# Binder design notes: an antibody Fv against a DUF1811 family protein

The target is a DUF1811 family protein from *Polycladospora coralii*; the sequence used may be one domain of it. The site poses a mixed chemical problem. Its helices present basic residues (R9, K17, K20, R46) beside nonpolar ones (L13, I16, L49). Its loops carry acids (E64, D65, E85, D102, E104) near a greasy stretch, L98 to V101. A binder has to match charges of both signs and also cover nonpolar surface.

The binder is an antibody Fv, with a heavy chain (VH) and a light chain (VL). Every structure here is a computed model, and every effect on binding comes from computational scoring of the interface, not from a bench experiment. Residues are numbered sequentially along each chain, not by an antibody scheme.

Target sequence: MKSYSKMDRSTLLEEIKQLKHDLTKTKENGHDFQESVLTQQLRIARSYLVDPQSITLNKRYAVEDSSHLFHVLYLNGVMAWGKWEGSNETCAIPLSSLILVDNEAAQ

Starting design: VH: EVQLVESGGGVVQPGGSLRLSCAASGFTISNADMSWIRQAPGKGLEWVSGIIRLDGDTYYRDSVKGRFTISRDNSRKTLYLQMNSLRAEDTAVYYCARGPFGIVKHYSPGYWGQGTTVTVSS VL: DIVMTQTPLSLPVTPGEPASISCRSNQDLRRSNGYNDLEWYLQKPGQSPRLLIYKASNRDSGVPDRFSGSGAGTDFTLRISRVEAEDVGVYYCMQSYEYPYTFGQGTKVDIK

Co-folded model of the target and the binder:
Amino acid sequence: MKSYSKMDRSTLLEEIKQLKHDLTKTKENGHDFQESVLTQQLRIARSYLVDPQSITLNKRYAVEDSSHLFHVLYLNGVMAWGKWEGSNETCAIPLSSLILVDNEAAQ
Amino acid sequence: EVQLVESGGGVVQPGGSLRLSCAASGFTISNADMSWIRQAPGKGLEWVSGIIRLDGDTYYRDSVKGRFTISRDNSRKTLYLQMNSLRAEDTAVYYCARGPFGIVKHYSPGYWGQGTTVTVSS
Amino acid sequence: DIVMTQTPLSLPVTPGEPASISCRSNQDLRRSNGYNDLEWYLQKPGQSPRLLIYKASNRDSGVPDRFSGSGAGTDFTLRISRVEAEDVGVYYCMQSYEYPYTFGQGTKVDIK
Repeated sequence: MKSYSKMDRSTLLEEIKQLKHDLTKTKENGHDFQESVLTQQLRIARSYLVDPQSITLNKRYAVEDSSHLFHVLYLNGVMAWGKWEGSNETCAIPLSSLILVDNEAAQ
Repeated sequence: EVQLVESGGGVVQPGGSLRLSCAASGFTISNADMSWIRQAPGKGLEWVSGIIRLDGDTYYRDSVKGRFTISRDNSRKTLYLQMNSLRAEDTAVYYCARGPFGIVKHYSPGYWGQGTTVTVSS
Repeated sequence: DIVMTQTPLSLPVTPGEPASISCRSNQDLRRSNGYNDLEWYLQKPGQSPRLLIYKASNRDSGVPDRFSGSGAGTDFTLRISRVEAEDVGVYYCMQSYEYPYTFGQGTKVDIK
């Protein structure tokens, strides 16, 4: 696993571009397992572009590629820990998967 | 509330250039997929260009590749479309659009500005 | 590019009656997770377009429940269960499956 946390922004963006390219190639070849792995790697890499201060704890967020909301409890590294709607199990998703809900009164 | 306000349209001769701006408020522009969509007089909608949230990859319809450049500036909360080598066929109202509000799982345009008019004189 | 074809192109309606608009793509829009990357927009006279339906069947916030989307793969339908005068305008489908995104030609809905 490459260490995204040590990359400068331009190197990280190049890695993200490579992951997107690899994902496209894998989808053309029909390798569902590799597609799943690359998708998760892409989510993790993009999470290093998220400002963690933009995430409000104890708030429900829309999630990329999901119809379910995620209630964020706390952050650890580039992961948001919390609970999917309808579940009491605590789990983690990458920060980049959170679709930031607009705040009318952000101040 | 989310607001998108386009500006920079005008009348220009073929071969000329314009830069469109879209002032965004109510959200962090780099956290959203953003697009330019245009509509020629009396015609339908046509997607022109897009820029992806976070990483900022850009995409273009073929007829504008190499002539148009989409960009964003988070500190100015503005999306741009630099249009070079303009042609009569580029005459249209240009809309700035953002993907739908945060409970949706897709990145299609959900919020639209009022549009700014570009006329390339024949 | 994915080609989107709408029918009809003009749809005169009587208020209170149902209406349907068809949208067909030349390529399957279904993702592996089962969602179809197809949206419906309404452009009322003199206004910017507004999102009605995303992912083929999900209403955007504030869209009346008389609007519904259905279909999968290459064939999609927007239905209005009881047309109201405020529903006049041009309806567009758009695919968001791959770049460049592409729209149908539009369906002009107007009162008879």

In the starting model, VH R53, L54, D55 and D57 in CDR-H2 faced the target's helices and nearby loops. VH N31 in CDR-H1 packed against L100, and VH R98 in CDR-H3 formed a salt bridge with D102. Each round below was built on the working design, the best one so far.

## 1. Round 1: VH R53G

The substitution R53G, in CDR-H2, was predicted to bind far worse, so the starting design stayed the working design. R53 had made a salt bridge with target E64, and its side chain hydrogen-bonded to the backbone of S96. Its own backbone hydrogen-bonded to R46, even though the two arginines' like charges lay close together. The model of the glycine variant was too uncertain for new contacts to be read. Glycine has no side chain to pair with E64, which probably contributed.

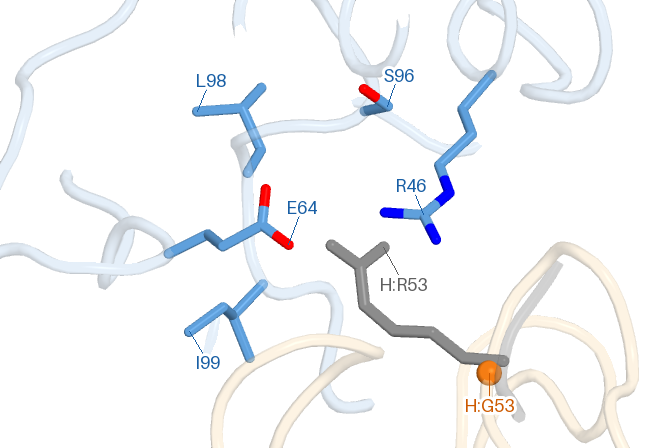
Close-up of VH R53G with target residues R46, E64, S96, L98 and I99; the old side chain is gray, the new one orange and the target's residues blue. Only one of the repeated predictions is pictured each time, with dashes for its possible hydrogen bonds; the description keeps to bonds found in a majority of the models.

## 2. Round 2: VL N33H

N33H, in CDR-L1, scored level with the working design and was not carried forward. N33 had only grazed target D65, and H33 did the same. With so slight a contact before and after, the side chain's identity probably mattered little here.

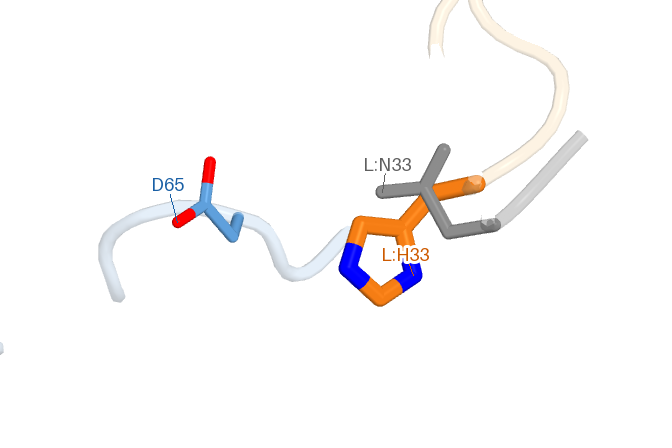
Close-up of VL N33H with target residue D65.

## 3. Round 3: VH R53N

R53N was expected to hurt binding badly, and the working design was kept. The contacts at stake were those of round 1: the salt bridge with E64 and the hydrogen bonds to R46 and S96. Again the variant gave no dependable model of the complex. Asparagine is polar but uncharged, so it cannot replace the salt bridge with E64, a likely part of the loss.

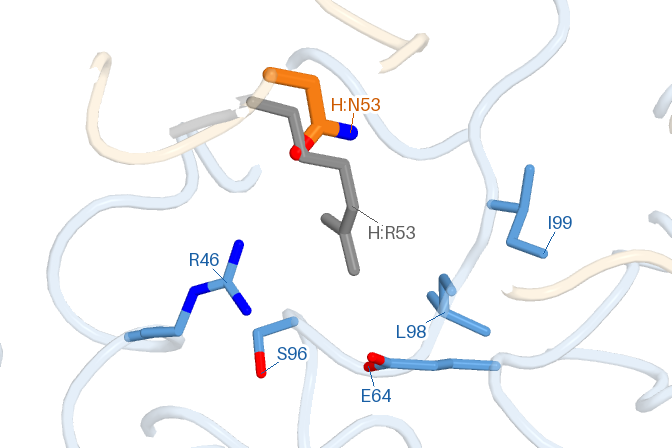
Close-up of VH R53N with target residues R46, E64, S96, L98 and I99.

## 4. Round 4: VH G102R

G102R, in CDR-H3, was predicted to bind better and became the new working design. G102 had made no steady contact with the target. R102 packed against D65 and formed a salt bridge with it, while the two residues' backbones also hydrogen-bonded. Nearby, VH F101 now packed on I99 and V104 on S67, while VH V2 lost its packing on D102. The likeliest reason for the gain is the new positive charge beside an acidic residue.

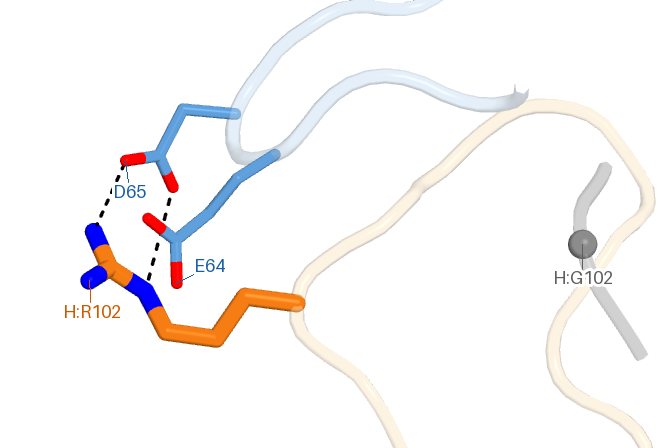
Close-up of VH G102R with target residues E64 and D65, the old binder laid onto the new pose.

## 5. Round 5: VH H106G

H106G, in CDR-H3, made next to no predicted difference, and the working design was unchanged. H106 had packed on target L69; G106 only skimmed L69 and D102. Elsewhere, VH Y107 gained packing on L100. That new contact may have made up for the lost histidine side chain.

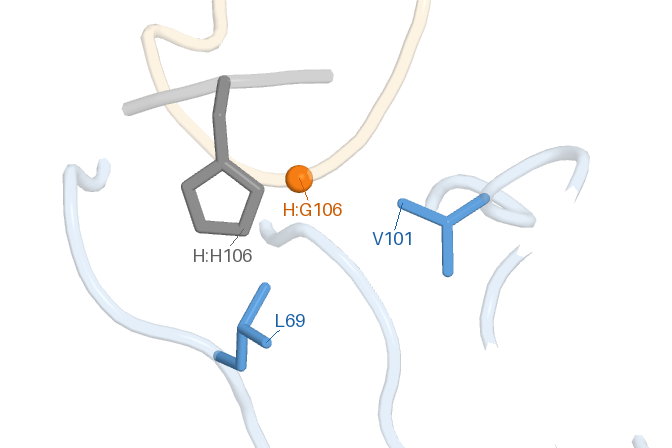
Close-up of VH H106G with target residues L69 and V101.

## 6. Round 6: VH R53Q, F101I and V104H

Together, R53Q in CDR-H2 and F101I and V104H in CDR-H3 were expected to make a far weaker binder, and none was kept. R53 had held its salt bridge with E64 and its bonds to R46 and S96, and also packed on I99. F101 had packed on I99 and L100, and V104 on S67. No trustworthy arrangement of the triple variant emerged, so its contacts cannot be compared. The round does not separate the three, though glutamine, like glycine and asparagine before it, has no charge to offer E64.

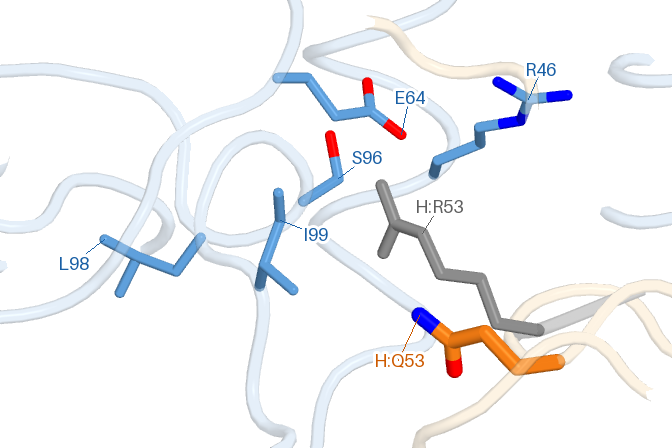
Close-up of VH R53Q with target residues R46, E64, S96, L98 and I99.

## 7. Round 7: VH F101R

F101R scored below the working design, a plain loss, and was dropped. F101 had packed on target I99 and L100. R101 instead hydrogen-bonded through its side chain to the backbone of L100. There were gains elsewhere: VH V2 packed on D102, and the side chain of R53 reached the backbone of L98. They did not offset the change, perhaps because a charged side chain suits nonpolar I99 and L100 less well than an aromatic one.

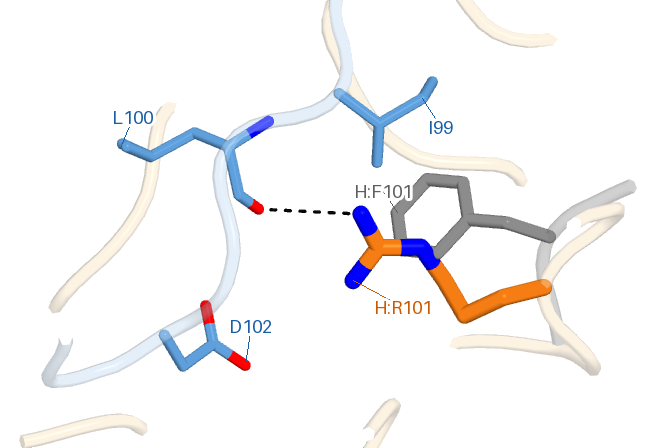
Close-up of VH F101R with target residues I99, L100 and D102.

## 8. Round 8: VH L54Q, R102I and Y107R

The combination of L54Q in CDR-H2 with R102I and Y107R in CDR-H3 was predicted to bind far worse, so the working design stood. L54 had packed on R46, L49, V50 and S96; R102 had paired with D65; Y107 had packed on A62. The modelled complex was too unsure to show what replaced these contacts. Blame cannot be assigned to one change, but isoleucine's lack of charge opposite D65 may have contributed.

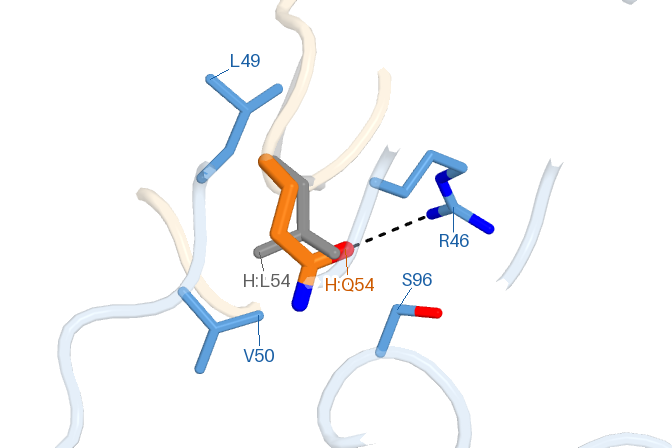
Close-up of VH L54Q with target residues R46, L49, V50 and S96.

## 9. Round 9: VH T28Y, R53Y and L54T

T28Y in CDR-H1, joined by R53Y and L54T in CDR-H2, was expected to hurt severely, and the working design did not change. T28 had made only slight contact with S54. R53 and L54 had contributed much more, through the salt bridge with E64 and the packing on R46, L49, V50 and S96. The variant's binding mode could not be modelled reliably. The three effects remain entangled; one plausible factor is that tyrosine, being neutral, cannot keep the salt bridge.

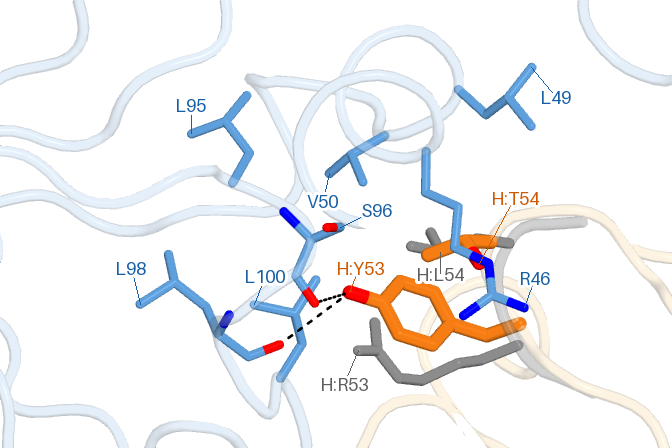
Close-up of VH R53Y and L54T with target residues R46, L49, V50, L95, S96, L98 and L100.

## 10. Round 10: VH T28I

On its own, T28I scored about even with the working design and was not adopted. Threonine had touched target S54 only lightly, whereas I28 packed on it. The extra packing brought no predicted benefit, perhaps because a small polar serine offers little to a nonpolar side chain.

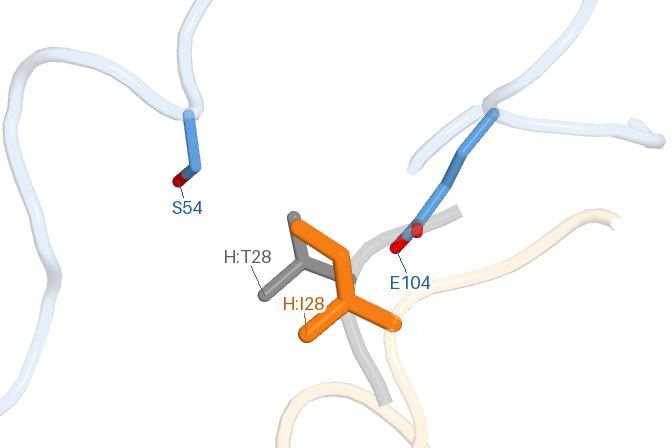
Close-up of VH T28I with target residues S54 and E104.

## 11. Round 11: VH L54W and K105R, with VL S61T

L54W in CDR-H2, K105R in CDR-H3 and S61T in CDR-L2 were together predicted to bind worse, and the working design was retained. W54 kept packing on V50 and S96 and gained a side-chain hydrogen bond to the S96 backbone, but lost its contacts with R46 and L49. VH R53 also lost its bond to the S96 backbone. R105 preserved the lysine's packing on S67 and salt bridge with E85, and VL residue 61 had no steady contact either way. The contact losses therefore point towards W54, whose bulk may fit less well, though the round does not prove it.

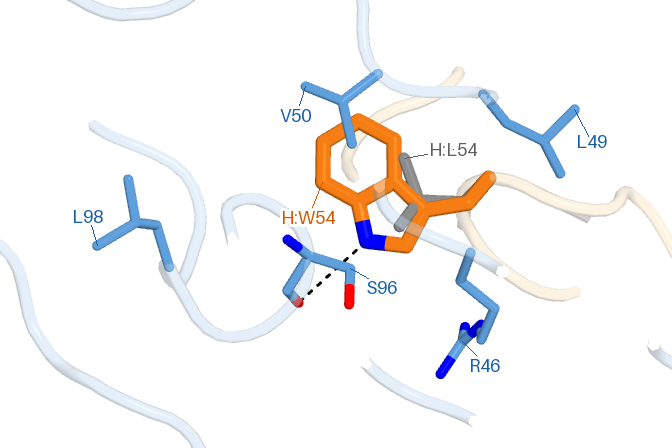
Close-up of VH L54W with target residues R46, L49, V50, S96 and L98.

## 12. Round 12: VH L54I, D57K and K105E

L54I and D57K in CDR-H2, with K105E in CDR-H3, were expected to produce a much weaker binder, and all three were set aside. L54 had its usual packing, D57 a salt bridge with K20, and K105 a salt bridge with E85. The variant's contacts could not be read with any confidence. Two of the changes reversed a charge, which would place like charges opposite K20 and E85. That is a likely contributor, but the share of each change is unknown.

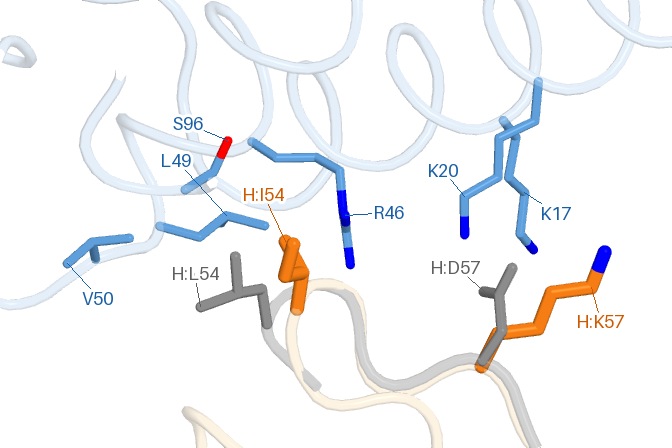
Close-up of VH L54I and D57K with target residues K17, K20, R46, L49, V50 and S96, the variant laid onto the earlier design's pose.

## 13. Round 13: VH Y107W

Y107W, in CDR-H3, was predicted to bind about as well as the working design, which was left as it was. Y107 had packed on A62; W107 packed on L100, V101 and D102 instead. Both side chains are large and aromatic, so one set of packing contacts may simply have been exchanged for another.

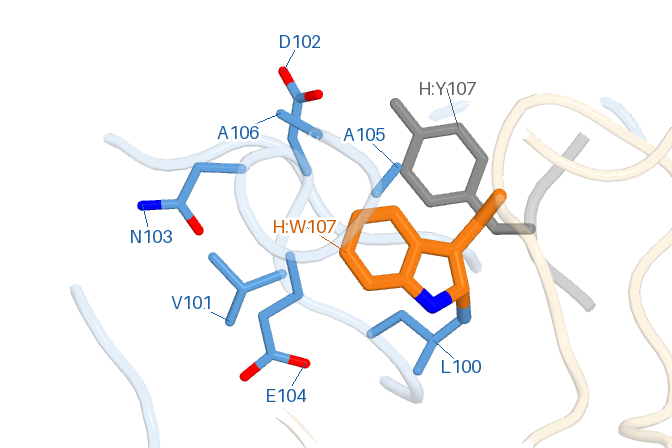
Close-up of VH Y107W with target residues L100, V101, D102, N103, E104, A105 and A106.

## 14. Round 14: VH L54V, D55S and R102K

With L54V and D55S in CDR-H2 and R102K in CDR-H3, the variant scored far below the working design and was rejected. D55 had packed on I16 and formed salt bridges with K20 and R46, L54 had packed beside it, and R102 had paired with D65. The new model was not firm enough to show what survived. Serine has no charge to offer K20 and R46, which may explain part of the drop, but the substitutions were never separated.

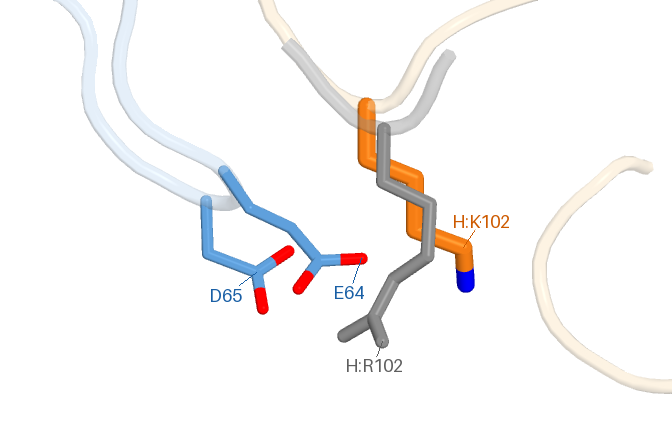
Close-up of VH R102K with target residues E64 and D65.

## 15. Round 15: VH L54F, D55F and D57G

L54F, D55F and D57G, all in CDR-H2, were together expected to hurt binding greatly, so the working design remained in place. The originals had combined leucine packing with two acids that paired with the target's bases: D55 with K20 and R46, and D57 with K20. No reliable pose showed where the new residues would sit. Removing both negative charges near K20 probably mattered, although L54F changed at the same time.

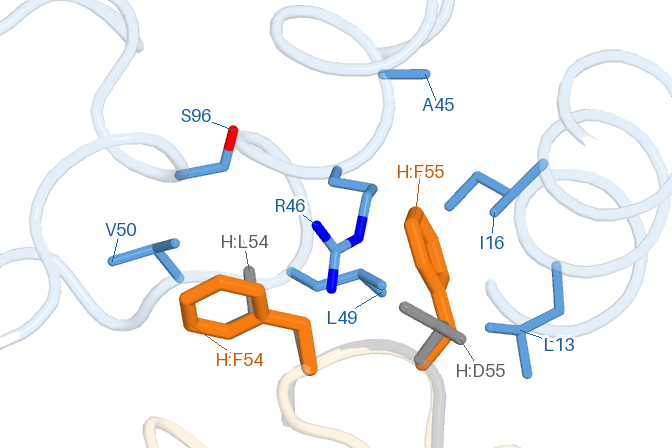
Close-up of VH D55F and L54F with target residues L13, I16, A45, R46, L49, V50 and S96, the variant laid onto the earlier design's pose.

## 16. Round 16: VH I103V and V104P, with VL N33S

I103V and V104P in CDR-H3, combined with N33S in CDR-L1, were predicted to bind better, and all three were carried into a new working design. V103 touched A62, V63, E64, S66 and I99 only lightly, where I103 had packed on A62 and I99. P104 packed on S66 as well as S67, and S33 brushed D65 much as N33 had. Elsewhere in VH, F27 and R98 gained packing on V101, and N31 on L100. This wider packing may account for the gain, but no single substitution can be credited.

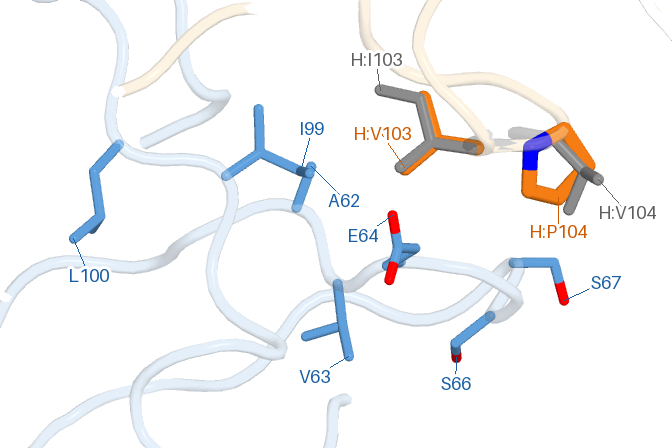
Close-up of VH I103V and V104P with target residues A62, V63, E64, S66, S67, I99 and L100.

## 17. Round 17: VH L54A, R98E and K105L

L54A in CDR-H2, together with R98E and K105L in CDR-H3, was predicted to bind far worse, and the working design was kept. L54 had packed on R46, L49, V50 and S96. R98 had packed on V101 and formed salt bridges with D102 and E104, while K105 no longer had a steady contact. The variant yielded no interface model worth interpreting. Glutamate at 98 would put a negative charge near two acids, a probable but unisolated cause.

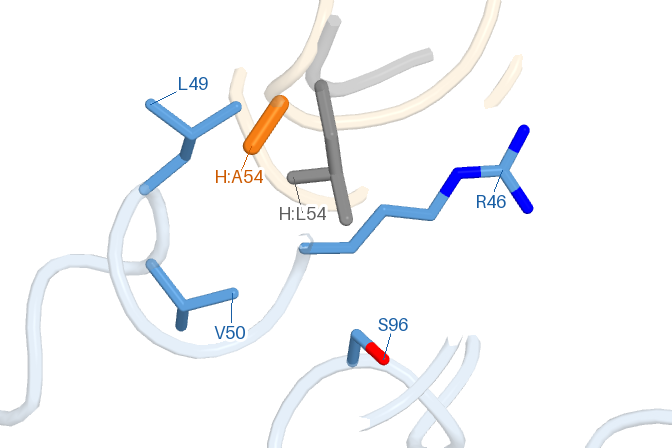
Close-up of VH L54A with target residues R46, L49, V50 and S96.

## The final design

The design from round 16 finished as the overall best and was predicted to bind better than the start. It carried G102R, I103V and V104P in VH and N33S in VL.

Final design: VH: EVQLVESGGGVVQPGGSLRLSCAASGFTISNADMSWIRQAPGKGLEWVSGIIRLDGDTYYRDSVKGRFTISRDNSRKTLYLQMNSLRAEDTAVYYCARGPFRVPKHYSPGYWGQGTTVTVSS VL: DIVMTQTPLSLPVTPGEPASISCRSNQDLRRSSGYNDLEWYLQKPGQSPRLLIYKASNRDSGVPDRFSGSGAGTDFTLRISRVEAEDVGVYYCMQSYEYPYTFGQGTKVDIK

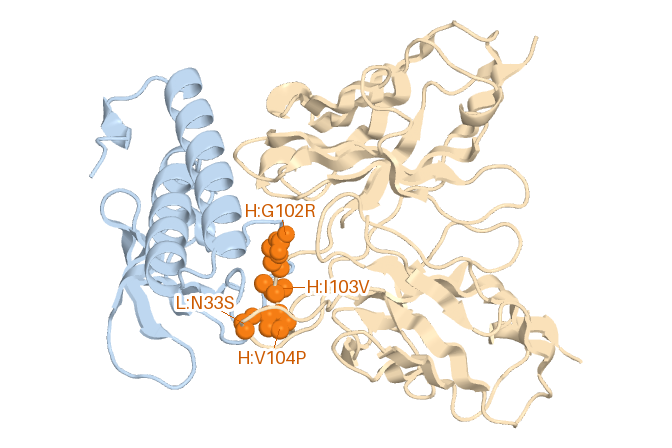
The whole final complex, with the target pale blue, the binder pale orange and the side chains that differ from the start shown as orange spheres.

## What this target wants from a binder

The predictions favored a CDR-H2 that matches the target's charges around a leucine. Arginine at VH 53 paired with E64, and all four neutral replacements came with large predicted losses, two of them as single changes. Leucine at 54 packed on R46, L49, V50 and S96. Seven replacements there all accompanied losses, but always alongside other changes, so the case for leucine is strong rather than settled. Acids at 55 and 57 suited K20, and D55 also paired with R46; their replacements, too, were tested only in combination.

In CDR-H3, the predictions favored an aromatic residue at 101 against I99 and V101, since arginine alone was worse there. Arginine at 102 beat glycine on its own. In the final model it packed on E64 and kept its backbone hydrogen bond to D65, but the earlier salt bridge was no longer listed. A positive charge at 98 matched D102 and E104. Valine at 103 and proline at 104 arrived with a gain that cannot be divided between them and VL N33S.

Some positions looked tolerant: VH T28I, H106G and Y107W, and VL N33H, each changed little alone. The predictions advise against neutral residues at 53, charge reversal at 57 or 98, and a charged residue in place of F101, with the doubt at 57 and 98 that neither was tested alone.